Antibody Fv replacements against an ATP synthase delta/epsilon domain protein

The target is the ATP synthase F1 complex delta/epsilon subunit N-terminal domain-containing protein from Katanobacteria.

Target sequence: MLNTIPKDIKLFLNMQSQDRVFHKGGVETVTGLNDKGEFDILPQHANFISLVRNYIIIDKGLKTEKKFAIAKGILRTTKNRVDIFLD

Starting Fv, numbered sequentially along each chain: VH: QVQLVQSGAEVKKPGASVKVSCKASGYTFNDYFMHWVRQAPGQGLEWMGRIFPELGFTKYAPRLQDRVTMTRDTSTSTVYMELSSLRSEDTAVYYCARDSFDEDTGYTPLAYWGQGTTVTVSS VL: DVVMTQSPLSLPVTLGQPASISCKSSQSLVSEFGETYLNWFQQRPGQSPRRLIYKVSNRASGVPDRFSGSGSGTDFTLKISRVEAEDVGVYYCMQESYFPFTFGQGTRLEIK

Modelled complex:
């Protein structure tokens, strides 16, 4: 049997507030909340822009899970990248 | 290949304004922050601010925020930096610079630099 | 603003010998995710700055392996294992953990 699986496609997060950069690097998933409910961002997702509020969860359900309480912000995705601009 | 080509040198009097352009090519313009960094003669580097072209979001260094404006024109893939109320201390080379994205390491800072635009403010 | 302090500001080095540049920040550069956004740039005479090192120790593409970065928290070091003539220039550290982003004063490396 042959081995070598293609490399994992990573999701890359750039999350920042007005004062500082929270993260610029790889994550497995990003979970946000908008007026339609909770949504998940996975690698190779469709492009979109959304308001986010209350919280952002990184790597939900994994050992590396991290939850951030937020007021609100803007989340933008393209290809394997997520940009989050917090108020 | 990524290229950042800036507008030509400018000579200004104190109190005037200057607008420097940076035309980008070789990549998806909207996807990457563009920064402006300046360097006075014989001095170090000073970060002035940045713009995210897709959304037009800007962040300026507090020292300059009352005098600097960054804009973009997505149809020409060009960013602009305008500095008003010029002083002799604003004499510098002004650089635009773009972050990079690397599939293995993610975002990396200021990977591509323009050639620089000399702005001279003299009385 | 986070103040970045480099030492030495002038560094004469004999060809083939090692060089070391220190950079200290006025506060910890460790992010909420435990990453440290400390970078190094090189500016050769008459040229635009060039990226060398990002996130403390990662070499940018095309940078020779004689360049290495290290450090944590507030104390960082750029090392050149064997200085070559083409290494003449000014070296800057830069932090991008806090706005505004700030550079050190620069270290001028010269061949003596």
């Amino acid at each position: 049997m042959l081995n070598t699986i293609p490399k994992d496609i990573k999701l890359f997060l750039n999350m920042q507030s007005q004062d500082r950069v929270f993260h610029k690097g790889g994550v497995e998933t990003v979970t946000g909340l908008n007026d339609k409910g909770e949504f998940d961002i996975l690698p190779q997702h469709a492009n979109f822009i959304s308001l986010v509020r209350n919280y952002i969860i990184i790597d939900k359900g994994l050992k590396t899970e991290k939850k951030f309480a937020i007021a609100k912000g803007i989340l933008r995705t393209t290809k394997n990248r997520v940009d989050i601009f917090l108020d | 290949q990524v290229q950042l080509v800036q507008s030509g040198a400018e000579v200004k009097k104190p109190g005037a304004s200057v607008k420097v352009s940076c035309k980008a090519s070789g990549y998806t313009f909207n996807d990457y922050f563009m920064h402006w960094v300046r360097q006075a003669p014989g001095q170090g580097l000073e970060w002035m601010g940045r713009i995210f072209p897709e959304l037009g979001f800007t962040k300026y260094a507090p020292r300059l925020q009352d005098r600097v404006t960054m804009t973009r024109d997505t149809s020409t893939s060009t960013v602009y930096m305008e500095l008003s109320s010029l002083r002799s201390e604003d004499t510098a080379v002004y650089y635009c610079a773009r972050d990079s994205f690397d599939e293995d390491t993610g975002y990396t800072p200021l990977a591509y630099w323009g050639q620089g635009t000399t702005v001279t403010v003299s009385s | 603003d986070v103040v970045m302090t480099q030492s030495p500001l002038s560094l004469p080095v004999t060809l083939g010998q090692p060089a070391s540049i220190s950079c200290k920040s006025s506060q910890s550069l460790v992010s909420e995710f435990g990453e440290t956004y400390l970078n190094w740039f090189q500016q050769r005479p008459g040229q635009s700055p060039r990226r060398l090192i990002y996130k403390v120790s990662n070499r940018a593409s095309g940078v020779p392996d004689r360049f290495s970065g290290s450090g944590s928290g507030t104390d960082f070091t750029l090392k050149i294992s064997r200085v070559e003539a083409e290494d003449v220039g000014v070296y800057y550290c830069m932090q991008e953990s806090y706005f505004p982003f700030t550079f050190g004063q620069g270290t001028r490396l010269e061949i003596k």

Every structure and binding outcome here is a computed prediction, not a measurement.

1. Q: If I introduce VH D31Y and VL S31F, does binding go down? A: Yes, predicted binding drops sharply. VH D31 forms a salt bridge with target R76 and a backbone hydrogen bond to target R81, while VL S31 hydrogen-bonds to the backbone of target F22. The variant cannot be placed reliably, and neither replacement is isolated. The starting Fv remains the working design.

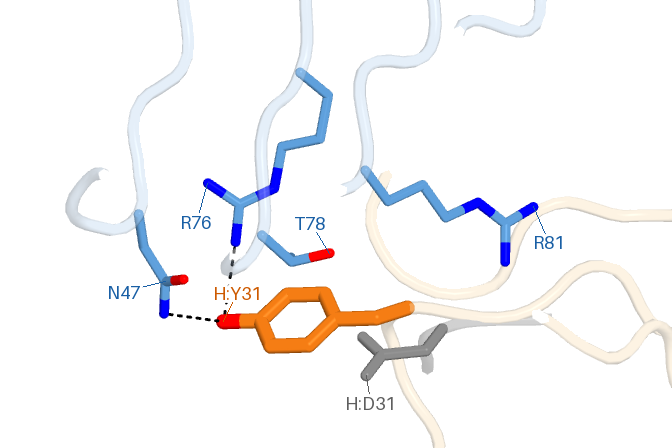
VH D31Y near target R76, T78 and R81, with the old side chain gray, the new one orange and target residues blue. Here and below, any dashes link polar atoms that lie close in one sampled model; only those that persist from model to model count as bonds in the text.

2. Q: Is binding diminished in the variant with VH F52R and VL F101W? A: Yes, it is predicted to be greatly diminished. VH F52 rests against target R76 and F85, and VL F101 against target V21. Charge repulsion near target R76 or crowding by tryptophan could be responsible, but the new geometry is too uncertain to tell.

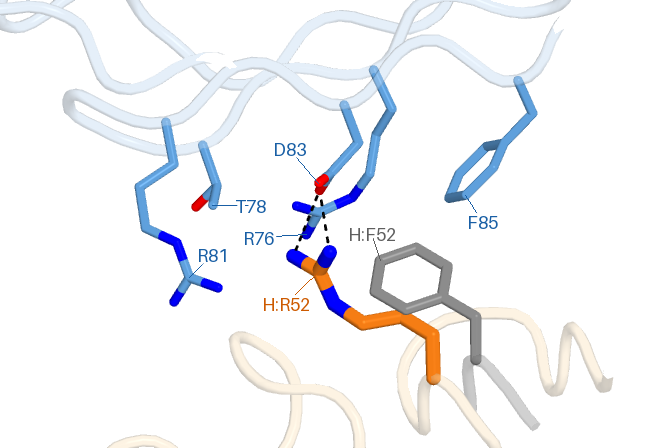
VH F52R beside target R76, D83 and F85.

3. Q: What would you expect from VH E54Y? A: Expect much weaker binding. VH E54 lies against target R76 and forms a salt bridge with it. Tyrosine is bulkier and cannot supply the negative charge, a plausible cause, although its own contacts are unresolved.

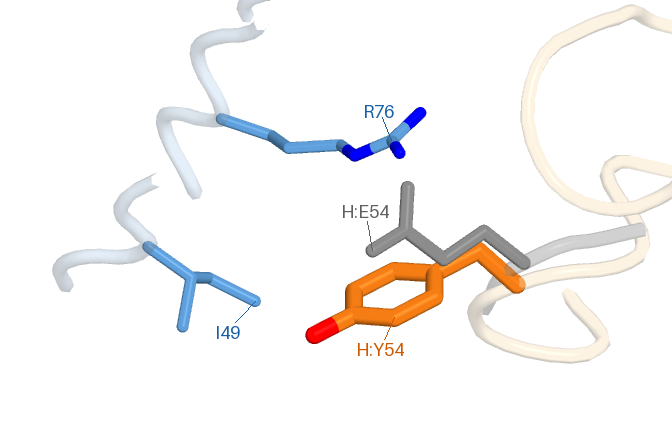
VH E54Y beside target I49 and R76.

4. Q: If I introduce VH F52Y and VH E54D, does binding go down? A: Yes, predicted binding falls steeply. Both original residues touch target R76. Adding a ring hydroxyl and shortening the acid may disturb a close fit there, but no dependable arrangement emerges to show how.

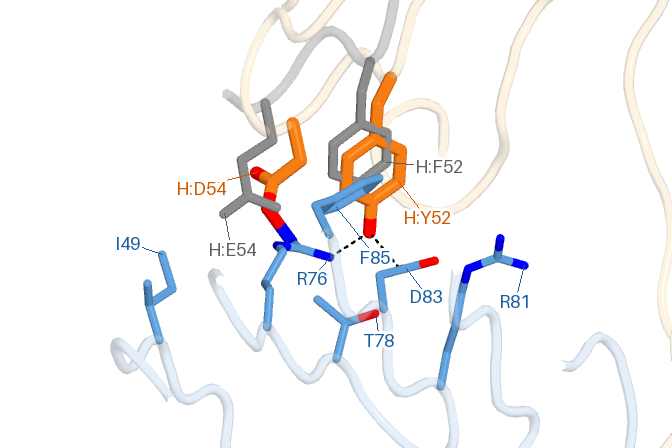
VH F52Y and VH E54D near target I49, R76 and F85.

5. Q: Is binding diminished with VL E35D and VL F99L? A: No, it is predicted to be enhanced, and both enter the working design. VL D35 only grazes target H23, where glutamate packed. VL L99 retains the backbone hydrogen bond with target D19 and packing on target D19 and R20, but loses target V21. These lighter contacts do not explain the gain, and neither replacement can be credited alone.

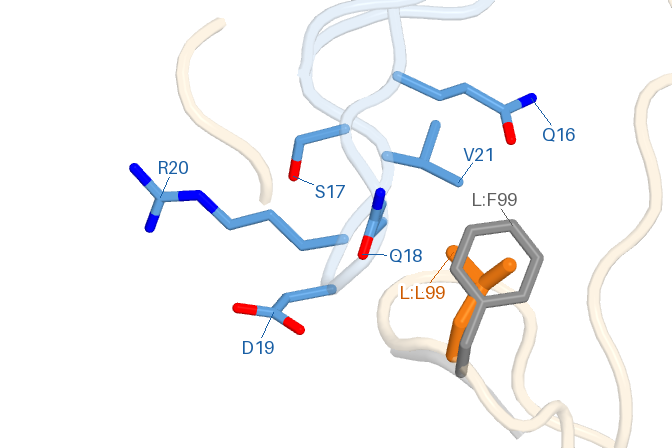
VL F99L beside target D19, R20 and V21.

6. Q: What would you expect if VL L99I were applied? A: Expect weaker binding, so leucine stays. Isoleucine keeps the backbone bond to target D19, but its packing shifts from target D19 and R20 to Q18 and D19. Elsewhere, VH D99 loses a salt bridge with target K24. Branching nearer the backbone may change how the Fv sits.

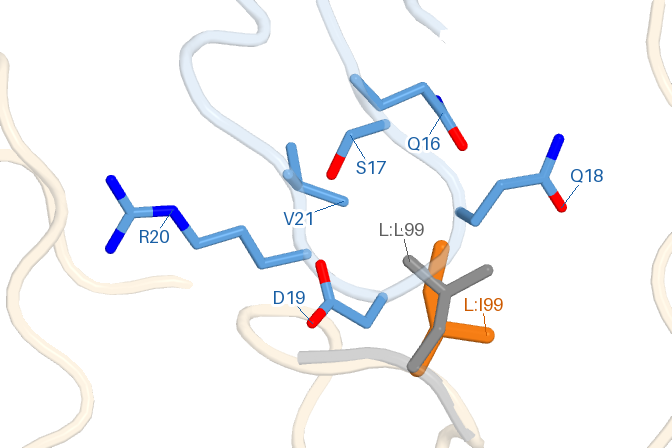
VL L99I beside target Q18, D19 and R20.

7. Q: So if I introduce VL S97L, does binding go down? A: No, predicted binding goes up, and the working design takes the replacement. Leucine preserves the backbone hydrogen bond with target V21 and adds nonpolar packing against that valine, a likely source of the gain. VL K55 also gains a hydrogen bond to the backbone of target K24. In exchange, VL Y37 loses its hydrogen bond to target H23, and VL E32 and L99 stop packing on target F22 and R20, respectively.

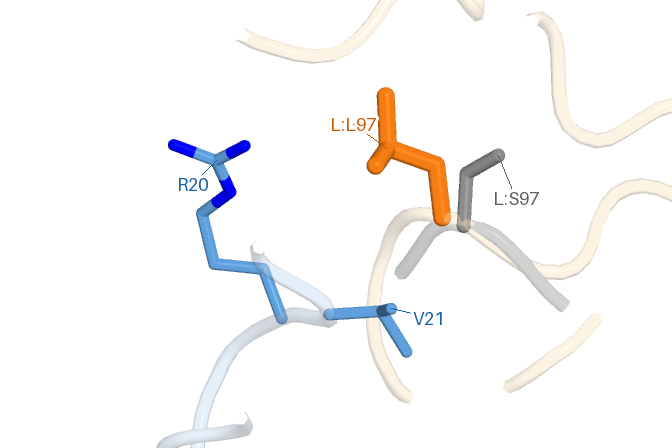
VL S97L beside target R20 and V21.

8. Q: Is binding diminished in the VL S31F variant? A: Yes, the predicted loss is large. In the working design, VL S31 only brushes target R20 and F22. Phenylalanine yields no trustworthy complex, perhaps because the site has no room for a ring. This replacement may therefore have contributed to the loss in step 1.

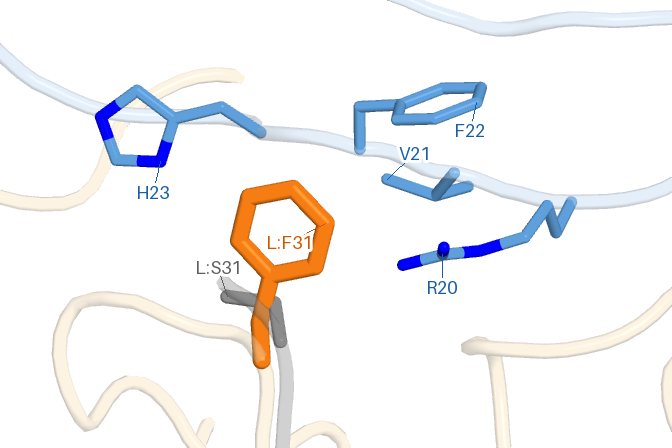
VL S31F laid onto the earlier design's pose, near target R20, F22 and H23.

9. Q: What would you expect from VH D31Y together with VL Y37T? A: Expect far weaker binding. The pair removes an acid that bridges to target R76 and a tyrosine that lies against target V21 and K24 and hydrogen-bonds to the latter's backbone. Either loss could matter, and the variant's contacts cannot be assigned with confidence.

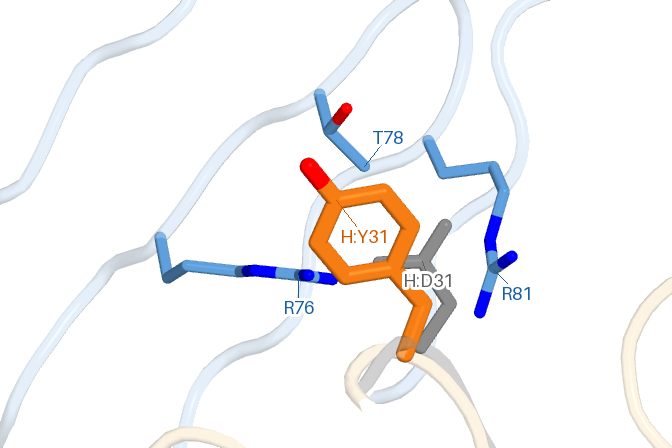
VH D31Y laid onto the earlier design's pose, near target R76, T78 and R81.

10. Q: If I introduce VH D99N and VL F33L, does binding go down? A: Yes, predicted binding drops a long way. VH D99 forms a salt bridge with target K24, whereas neutral asparagine finds no stable partner. At VL 33, leucine still reaches target H23, K66 and F68 but gives up F22 and I58. New packing by VH Y32 on target R81 and VH E54 on target R76 apparently cannot compensate. The lost charge, the smaller hydrophobic contact or both may be responsible.

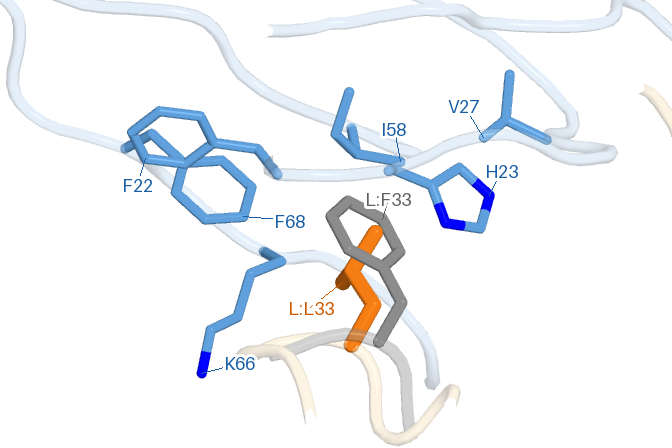
VL F33L among target F22, H23, I58, K66 and F68.

11. Q: Is binding diminished with VH R50Y? A: Yes, modelled binding is diminished. Tyrosine hydrogen-bonds to target Q16, as arginine does, and also packs against it. VL L99 regains target R20, but VH F57 loses its packing on target I74. The ring may gain local contact at the expense of the neighboring hydrophobic fit.

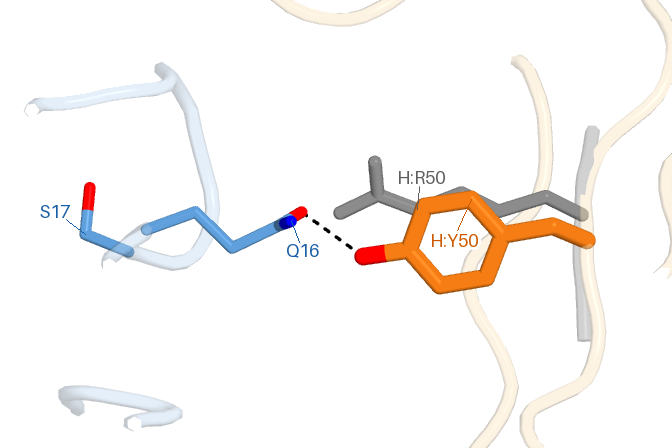
VH R50Y beside target Q16 and S17.

12. Q: What would you expect if VL S31W were applied? A: Expect much weaker binding. Serine just skims target R20 and F22, and with tryptophan the Fv has no reliable placement. Together with step 8, this suggests that light contact here does not mean spare room.

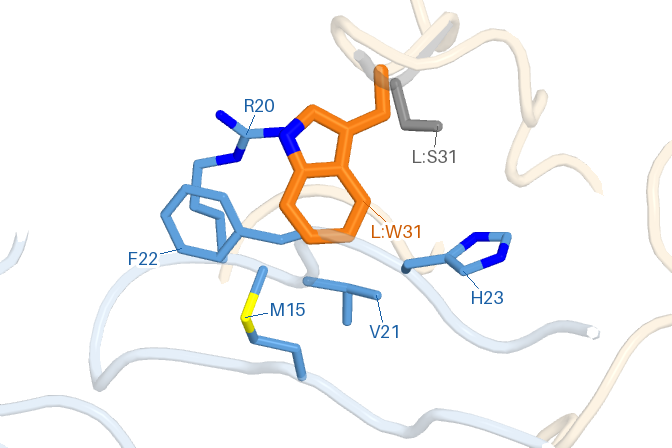
VL S31W laid onto the earlier design's pose, near target M15, R20 and F22.

13. Q: If I introduce VH G106S and VL L97D, does binding go down? A: Yes, computed binding falls sharply. VH G106 scarcely reaches target F12, while VL L97 packs against target V21 and pairs with its backbone. A charge beside that valine may be costly, or the VH loop may need glycine's flexibility. The complex is too uncertain to separate these possibilities.

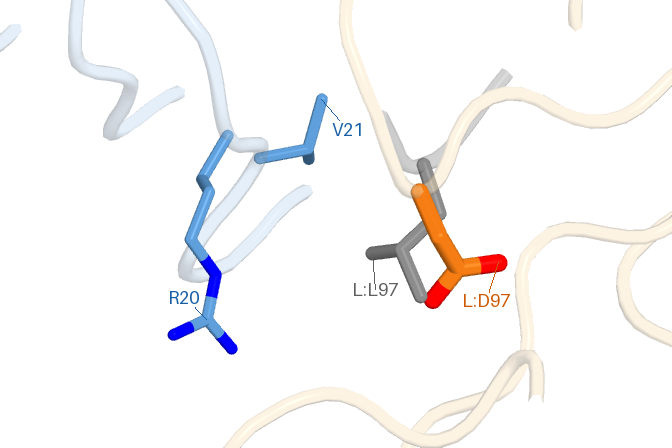
VL L97D beside target R20 and V21.

14. Q: Is binding diminished with VH E54D and VL Y98R? A: No, predicted binding is about the same, and the pair is not adopted. VH D54 keeps the salt bridge with target R76 and adds packing there. VL R98 lies against target R20 as tyrosine does, though it brings like charges together, and VL E32 regains target F22. Gains and costs may cancel. The apparent tolerance of VH D54 casts suspicion on VH F52Y in step 4, without isolating it.

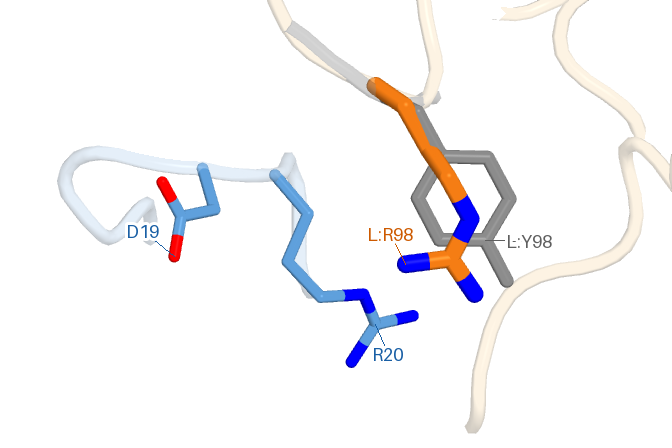
VL Y98R beside target D19 and R20.

15. Q: What would you expect from VH F101V? A: Expect weaker binding. Valine still touches target F12 and R81, and VH F52 gains contact with target D83. However, VH Y107 loses its packing on target L13 and its hydrogen bond to target D83. The larger ring at VH 101 may help hold that tyrosine in place.

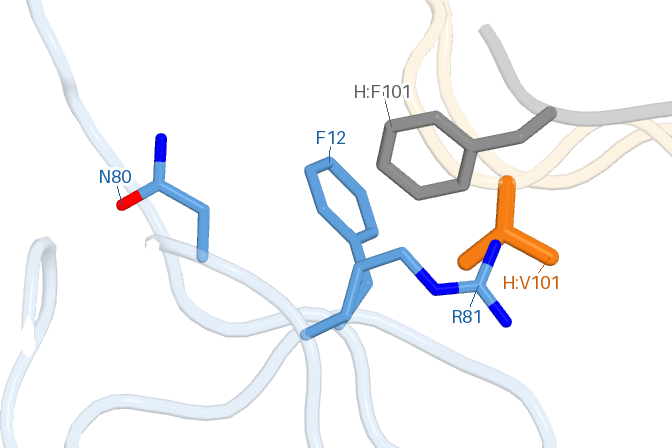
VH F101V beside target F12, N80 and R81.

16. Q: If I introduce VH D102S, does binding go down? A: No, predicted binding holds roughly steady, and the working design is unchanged. Aspartate only grazes target F12, and serine makes no lasting contact, so this side chain seems to contribute little. A new hydrogen bond from VH E103 to target N80 brings no clear benefit.

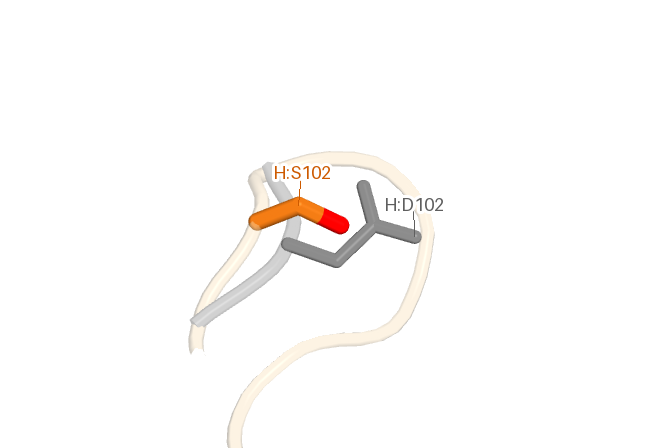
VH D102S, with no target residue close enough to be drawn.

The best design comes from step 7 and carries VL E35D, VL S97L and VL F99L. It is predicted to bind far better than the starting Fv, with moderate confidence in its modelled interface.

Final sequence: VH: QVQLVQSGAEVKKPGASVKVSCKASGYTFNDYFMHWVRQAPGQGLEWMGRIFPELGFTKYAPRLQDRVTMTRDTSTSTVYMELSSLRSEDTAVYYCARDSFDEDTGYTPLAYWGQGTTVTVSS VL: DVVMTQSPLSLPVTLGQPASISCKSSQSLVSEFGDTYLNWFQQRPGQSPRRLIYKVSNRASGVPDRFSGSGSGTDFTLKISRVEAEDVGVYYCMQELYLPFTFGQGTRLEIK

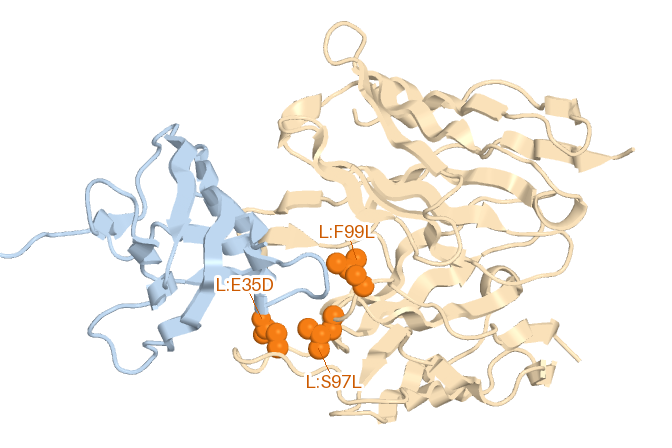
The whole final complex, with the target pale blue, the binder pale orange and side chains that differ from the start as orange spheres.

The predictions favor acids facing the target's basic residues: VH D31 and E54 at target R76, VH D99 and VL E96 at target K24, and VL E32 at target R20. Aromatic side chains cover the strands, with VH F33, F52 and F57 around target F85, VH F101 and Y107 at target F12 and R81, VL F33 at target F22, I58 and F68, and VL Y37 at target V21 and K24. Along the target's D19 to V21 loop, the predictions favor backbone pairing supported by leucines at VL 97 and 99.

They argue against large rings at VL 31, tyrosine at VH 50 or 54, isoleucine at VL 99 and valine at VH 101. Removing the acids at VH 31 or 99, replacing VH F52, shrinking VL F33 or Y37, and placing an acid at VL 97 also look risky, though that evidence comes only from paired replacements.